# Tuning a nanobody against the tryptophan synthase alpha chain

The target is the tryptophan synthase alpha chain from Bacillales: MNRIEQTFSILQSNNKKAFIPYILAGDGGLNSLVDRLSILERFGASAIEVGVPFSDPVADGPTIQQAGLRALQNGTTLKGIIAELEKAREIISIPILLMTYLNPIYSYGIDKFVHDIRSAGVDGCIIPDLPIEEEEIITPQLEEAQIELIRLVTLTTPLERVKTISSKGRGFLYTVTVKGITGVRNEYDAKLQQFLKTVKEISPIPVMAGFGISTKEQMAELTEYCDGVIVGSKIVDLFAQNGLSEMEELMSSFKQETKLV

The starting nanobody (VHH) is: QVQLVESGGGLVQAGDSLRLSCAASGLTLSRFTLGWFRQAPGREREFVASISWIRGTTYGTDSVKGRFAISRDNAKNTMYLQMNSLKPEDTAVYYCAAERFGPSLELTIYWGQGTQVTVSS

Structure prediction before any mutation:
Amino acid sequence: MNRIEQTFSILQSNNKKAFIPYILAGDGGLNSLVDRLSILERFGASAIEVGVPFSDPVADGPTIQQAGLRALQNGTTLKGIIAELEKAREIISIPILLMTYLNPIYSYGIDKFVHDIRSAGVDGCIIPDLPIEEEEIITPQLEEAQIELIRLVTLTTPLERVKTISSKGRGFLYTVTVKGITGVRNEYDAKLQQFLKTVKEISPIPVMAGFGISTKEQMAELTEYCDGVIVGSKIVDLFAQNGLSEMEELMSSFKQETKLV
Amino acid sequence: QVQLVESGGGLVQAGDSLRLSCAASGLTLSRFTLGWFRQAPGREREFVASISWIRGTTYGTDSVKGRFAISRDNAKNTMYLQMNSLKPEDTAVYYCAAERFGPSLELTIYWGQGTQVTVSS
């Protein structure tokens, strides 16, 4: 049982929900990555999603876009990130998930990338621009290295396709929000809760609710319909503001009283 | 300014074919997963078909498999939906969409304004 499966097994046995913070590697400098991971583990993170900054970013909002610009200005590279994650694994026991787009993986070399993240102790990979129909580009290497490919579903994913994706999945199923050009945010938020409920009924693996979450009240509400939450922009912003007390309070209900064995 | 503009809709009889086009401006489609959705009166917008940006692998719902074919022409910055053997049940406003995940794993969708397809029996 890998670190991801072990984490969810323990949470489920204790009737607890997962909290997975997102940080962008190199935001605040690459030399701060290990310390930030340690802080998040201490505050009760169940796993940590580590993003790779992009030379051609697609911005969802100003917080993560600005974090990416700061990381690139600091000279952050994928090779440097992997080296820091290897150091972090010496003191971090929770799962580490690496999020990157497909082109940086191609530039690194698929075989070398998978080898190096395995050696660094990375447990899972999130590749948002890799469609299910094209997964074979990397899945042989990930499976051989015992690195889980975390799969994504959205409100626009038909339910029959959700069934297919979740049946192939290991680790957890990542439900992500949709940003429409129509700007009807309230409609998407309400539909997200109903979608989570339906997906949770279908999925044989844990279901995580994604971005847009910034308050304990939102987290409490959403975790009634899923196995945990992934929080990105709020965590990135709190680190940028040196808001560690607020971050600890935000995460406090997820901190386990019993240490992992 | 990003715009997706559908064309090619209209009134046809059951069994007929139509080809919808969707031209983009302010956005380069080659890096997006492209899709078609439809909305019948009084119903929610539903997915019809998609085409991936990597190898152009397509996916379509069961109700349109074998009848509809999605394609893209990156040189013309245009996508298409070829609809054959049309049924009255295919009557809807058809929307093209271009989808891409951002760094925060939020799906961004650019929508067209829609084109009416009406299939009479």

Residues are numbered sequentially along each chain, not by an antibody scheme. Every structure and outcome here is a computed prediction, and none is a laboratory measurement.

The site combines a hydrophobic patch (target M99, I126, P128, L152, Y174 and V176), an acidic stretch (D129, E133 and E134) and flexible-looking loops around D60 and K179. The binder's CDR3 covers the patch and pairs its backbone with the K179 loop. CDR2 faces the acidic stretch and target R161, CDR1 reaches target D56, and the framework rests against target T156 and P158.

Each trial applies its swaps to the best design so far, initially the starting nanobody, and is judged against it.

## Trial 1: S104Y

On this prediction, S104Y in CDR3 makes little difference to binding. The serine hydrogen-bonds to target D60 and rests on I64. Tyrosine gives up that bond and extends to target Y22, G232, S233 and V236. There seems to be room for a ring, but filling it earns nothing clear, so serine stays.

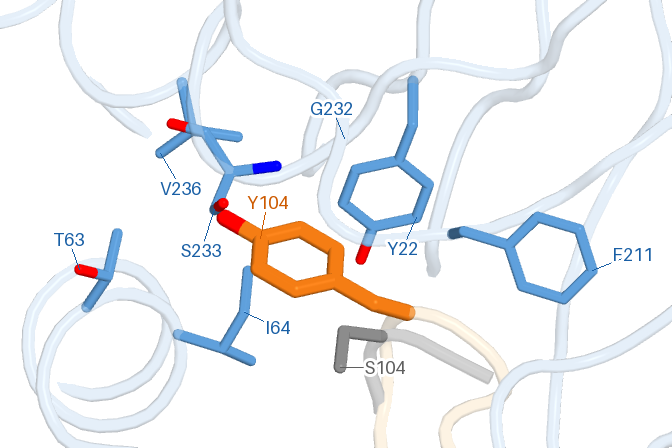
S104Y near target Y22, I64 and S233, with the old side chain gray, the new one orange and target residues blue. The close-ups each come from a single predicted structure, whose polar contacts are dashed; the text follows the consensus of the predictions, so the two can differ.

## Trial 2: S104N

With S104N introduced, the modelled binder is neither tighter nor weaker. Asparagine is polar too, yet it loses the bond to target D60 and only grazes I64. That bond appears dispensable, and the starting design stands.

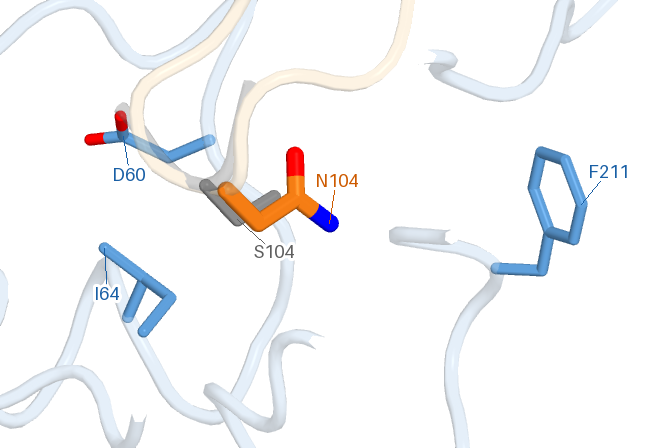
S104N beside target D60, I64 and F211.

## Trial 3: S104V

As for S104V, the design is expected to bind about as well as before. Valine trades serine's contacts for packing against target Y22, G232 and S233. Aromatic, polar and branched replacements all fare alike, suggesting a permissive position. Valine is not kept.

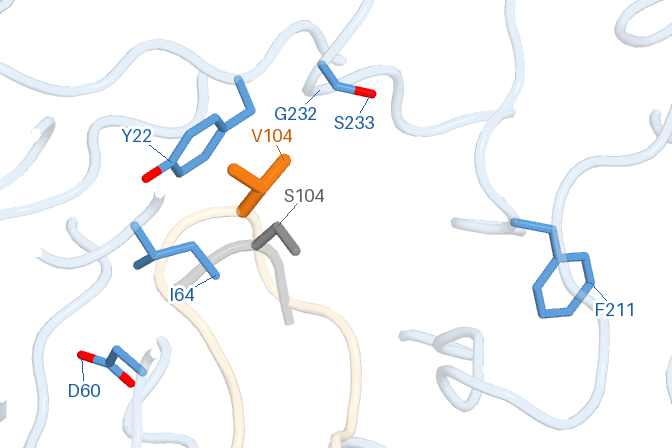
S104V among target Y22, I64, G232 and S233.

## Trial 4: R100M + F101Y

R100M + F101Y, both in CDR3, improves predicted affinity. Binder R100 lies against target V58, whereas methionine reaches I64. The new tyrosine keeps phenylalanine's backbone hydrogen bond to target Y101 and its packing on P128, L152 and V176, though not on T154.

An uncharged, flexible chain may suit these nonpolar neighbors better than arginine, but this trial cannot separate the swaps. Both are carried forward.

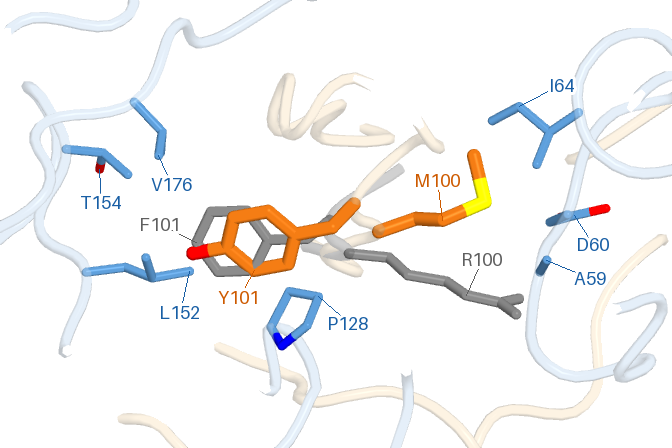
R100M + F101Y with target I64, P128, L152 and V176.

## Trial 5: L27N + Y59E

L27N + Y59E would make binding far weaker, on this prediction, and the binder no longer settles into a reliable position. L27, in CDR1, has no lasting target contact. Y59, in CDR2, lies against target R161 and hydrogen-bonds to E160.

Losing that ring is a plausible cause, although the leucine could matter by supporting its own loop. Both swaps are dropped.

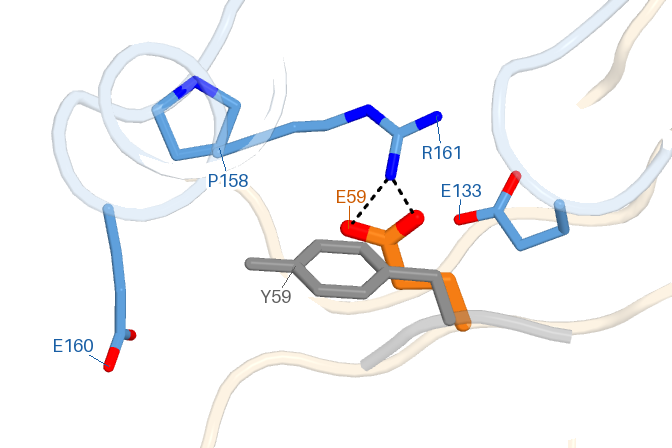
Y59E near target E133, E160 and R161.

## Trial 6: W53R

Once W53R is introduced in CDR2, the design is predicted to bind more tightly. Tryptophan packs against target L102 and D129 and hydrogen-bonds to the D129 backbone. Arginine replaces all this with a salt bridge to D129, while nearby contacts shift.

A positive charge complements this acidic stretch, but relief from a bulky ring could equally explain the gain. R53 joins the best design so far.

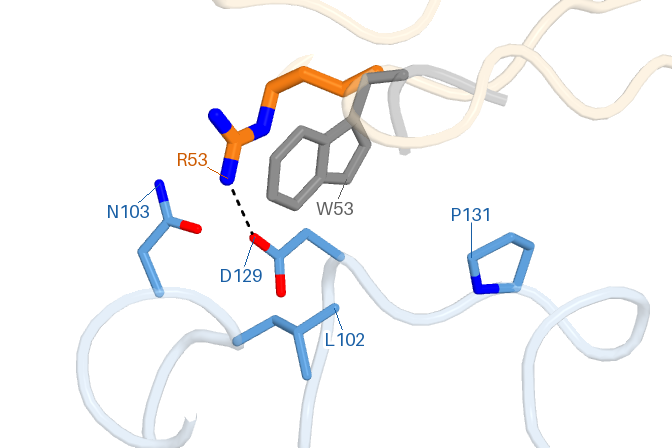
W53R beside target L102 and D129.

## Trial 7: T57S + P103S

With T57S + P103S, the binder ends up binding better in the prediction. In CDR2, S57 keeps threonine's contacts with target E133 and E134 and adds a backbone hydrogen bond to E134.

In CDR3, proline rests on target D60 and I64 and bonds through its backbone to Y22. S103 keeps the Y22 bond, adds backbone bonds to target D60 and Y101, and offers its hydroxyl to D60. Unlike proline, serine has a backbone NH to donate, which may help. Neither swap is tested alone, and both are kept.

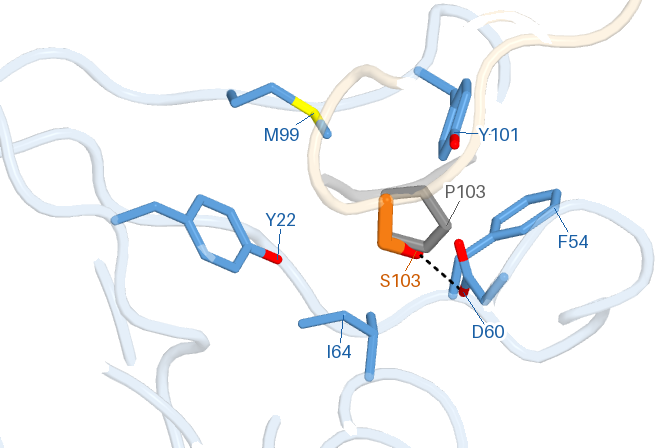
P103S among target Y22, D60 and Y101.

## Trial 8: I54Y + G102Y

I54Y + G102Y weakens computed affinity. In CDR2, Y54 retains isoleucine's contact with target L102, reaches N103 and hydrogen-bonds to D129. In CDR3, Y102 presses against target A59 and D60, but glycine's backbone bond to target Y101 disappears.

Glycine permits backbone shapes that other residues resist, so the loop may need it here. That remains an inference from a paired change. Neither swap is retained.

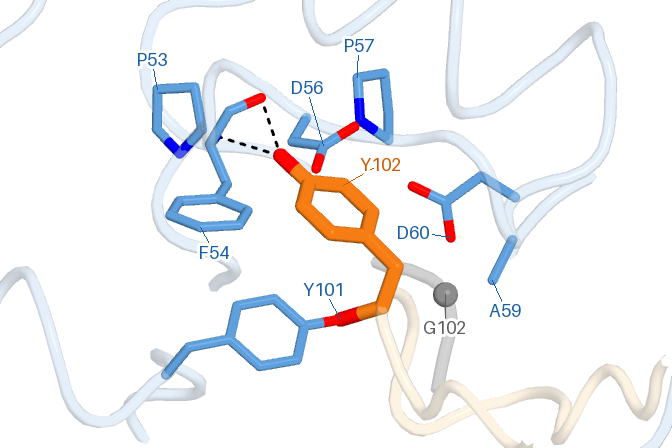
G102Y near target A59, D60 and Y101.

## Trial 9: Y101F + S104G

On this prediction, Y101F + S104G leaves binding much the same. Phenylalanine preserves the tyrosine's contacts and regains target T154. Serine, by now resting on target Y22 and I64, gives way to a glycine that merely brushes them and D60. Neither hydroxyl looks essential, and the best design so far is unchanged.

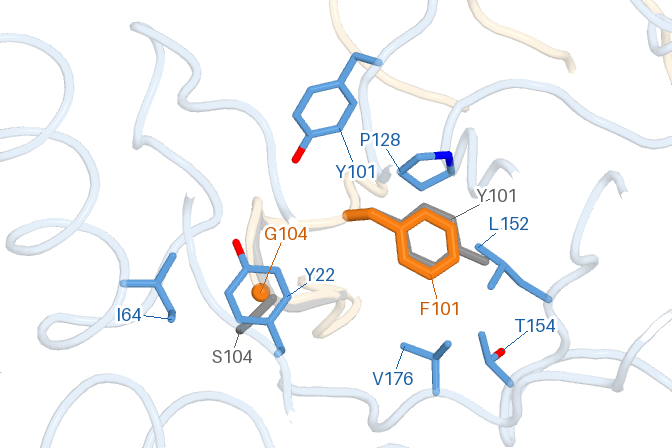
Y101F + S104G with target Y22, I64, P128 and T154.

## Trial 10: I54F + R55L

After I54F + R55L in CDR2, the modelled binder is no tighter and no weaker. Phenylalanine extends isoleucine's packing from target L102 to Y106 and I137. Leucine reproduces arginine's backbone bond to target E134 and its packing on E134 and I137, so the charge seems optional.

A ring appears acceptable at binder position 54, which points toward G102Y, or the Y54 hydroxyl, as the trouble in trial 8. The pair is not adopted.

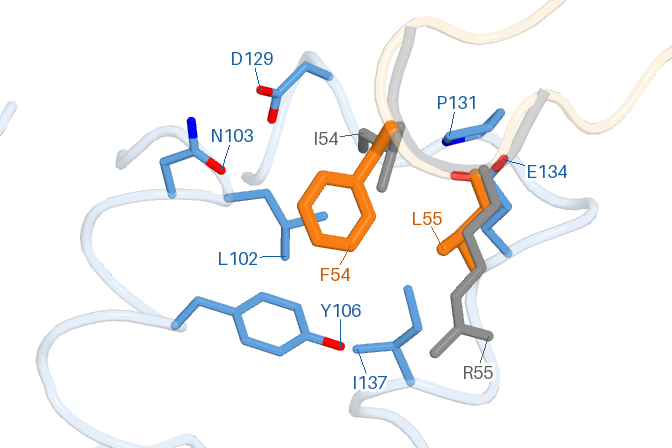
I54F + R55L beside target L102, Y106, E134 and I137.

## Trial 11: Y59N

As for Y59N, the design is expected to bind far worse. Asparagine still touches target R161, and the only contact lost is elsewhere, between binder E106 and target T177. The contacts alone do not explain so large a drop.

An aromatic face can stack against arginine in a way a small amide cannot, which would also fit trial 5. Tyrosine stays, and this single swap shows that it matters.

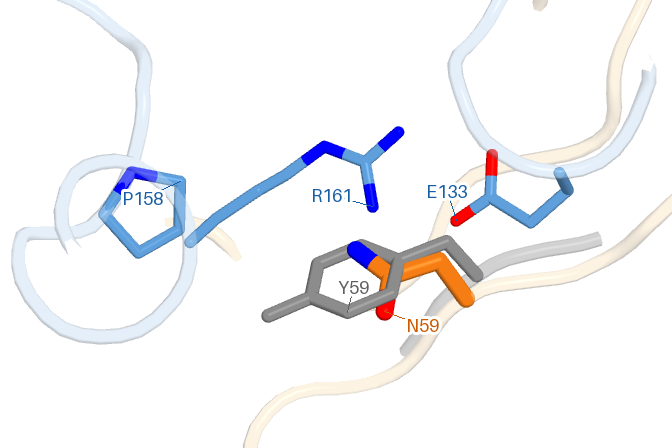
Y59N near target P158 and R161.

## Trial 12: G56V + E106R

G56V + E106R sharply lowers predicted affinity. In CDR2, glycine only skims target E134, while valine packs against it. Binder R55 loses its backbone bond to E134, and S57 its contact with E133. In CDR3, arginine keeps glutamate's packing on target T177 and K179 but puts a positive charge beside that lysine.

A distorted CDR2 turn, charge repulsion or both could be responsible. The swaps are discarded.

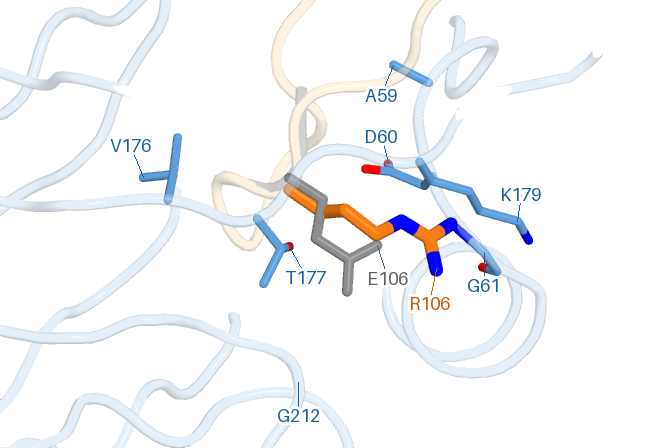
E106R near target D60, T177 and K179.

## Trial 13: S52R + T108F

The prediction is that S52R + T108F makes binding much weaker, leaving no dependable placement on the target. Before the swaps, S52 in CDR2 hydrogen-bonds to target E134, and T108 in CDR3 sits against target A59 and I181.

Each replacement is much larger, so crowding is plausible, even though arginine complements the nearby acids. Either could be at fault, and neither is kept.

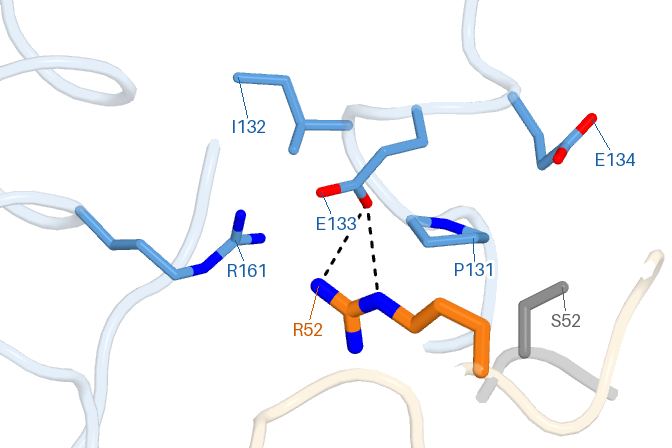
S52R near target P131, E133 and E134.

## Trial 14: F32E + M100Y

Once F32E + M100Y is introduced, the design becomes a weaker predicted binder. In CDR1, F32 scarcely meets target V58, and glutamate makes no steady contact. Y100 keeps methionine's present packing on target V58 and A59 and adds a hydrogen bond to D56.

Meanwhile, binder Y101 loses target L152, and binder S103 loses its backbone bond to target Y101. The larger ring may displace CDR3, or removing F32 may undermine the loops. The pair is set aside.

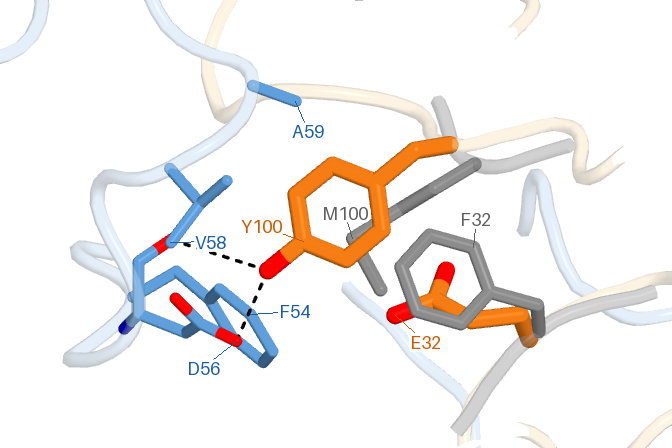
F32E + M100Y with target D56, V58 and A59.

## Trial 15: R31G + R53S

With R31G + R53S, the binder ends up with about the same expected affinity. R31 in CDR1 gives up its salt bridge to target D56, R53 gives up its bridge to target D129, and neither replacement holds a steady contact.

These bridges seem to add little, perhaps because water competes for the charges. The gain in trial 6 may therefore owe more to removing tryptophan than to adding arginine. With no improvement, the arginines remain.

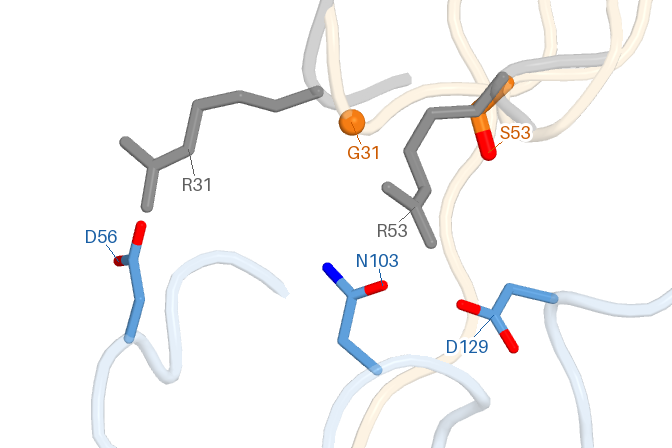
R31G + R53S beside target D56 and D129.

## Trial 16: Y59K + Y110H

Y59K + Y110H greatly weakens modelled affinity, and no trustworthy binding arrangement emerges. Binder Y59 had packed against target R161, and Y110 in CDR3 against target I181. Lysine removes the former ring and could repel R161, while histidine offers a smaller, more polar surface.

The result agrees with the other losses of Y59, leaving the effect of Y110H unknown. Both tyrosines stay.

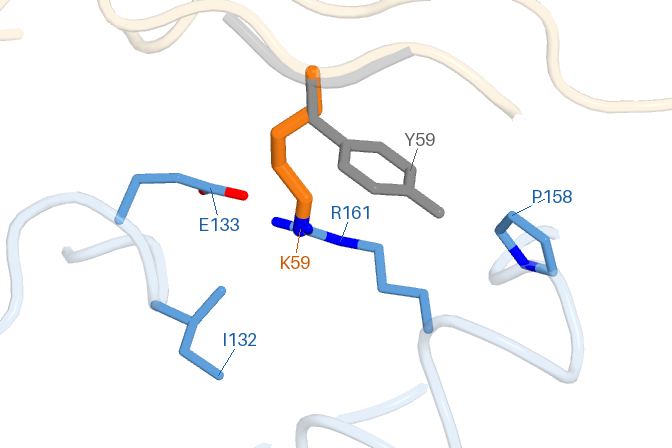
Y59K, laid onto the earlier design's pose, near target E133, P158 and R161.

## Trial 17: Y101F

On this prediction, Y101F alone makes no real difference to binding. Phenylalanine keeps the backbone bond to target Y101 and the packing on P128, L152 and V176, and adds T154.

Either ring seems to serve, so tyrosine stays. This makes R100M the likelier source of the gain in trial 4, although the surrounding design has since changed.

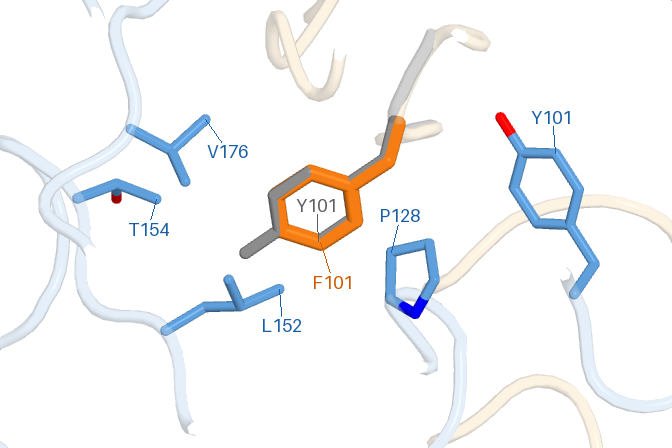
Y101F among target P128, L152, T154 and V176.

## The resulting design and what the target favors

The best design overall comes from trial 7 and carries W53R + T57S + R100M + F101Y + P103S: QVQLVESGGGLVQAGDSLRLSCAASGLTLSRFTLGWFRQAPGREREFVASISRIRGSTYGTDSVKGRFAISRDNAKNTMYLQMNSLKPEDTAVYYCAAEMYGSSLELTIYWGQGTQVTVSS

It is predicted to bind far better than the starting nanobody, with a confidently modelled interface.

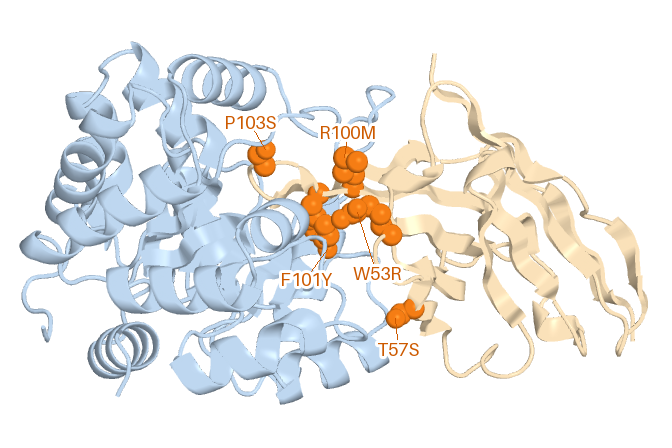
The whole final complex, with the target pale blue, the binder pale orange and side chains that differ from the start as orange spheres.

In CDR3, the predictions favor either aromatic, phenylalanine or tyrosine, at binder position 101 against the hydrophobic patch. Flexible, nonpolar M100, glycine at 102 and hydrogen-bonding S103 suit the surface around target V58, D60 and Y101, although their support comes from paired swaps. Binder L105 also covers the patch, and L107 and I109 pair with the backbone of the target's K179 loop, but these residues are never varied.

In CDR2, the clearest preference is for tyrosine at 59, against target R161. The favored design also has small residues at 52, 56 and 57 around target E134, and arginine or serine looks preferable to tryptophan at 53. Binder position 104 accepts varied side chains, and 31, 54 and 55 appear tolerant of the swaps that leave predicted binding level.

Above all, the predictions argue against replacing Y59. More tentatively, they disfavor bulk at binder positions 52, 56, 102 and 108, a positive charge at 106 beside target K179, and combining an acid at 32 with a ring at 100. Extra contacts alone are a poor guide here, and designs that preserve the loops' backbone hydrogen bonds and the packing of Y59 tend to fare better.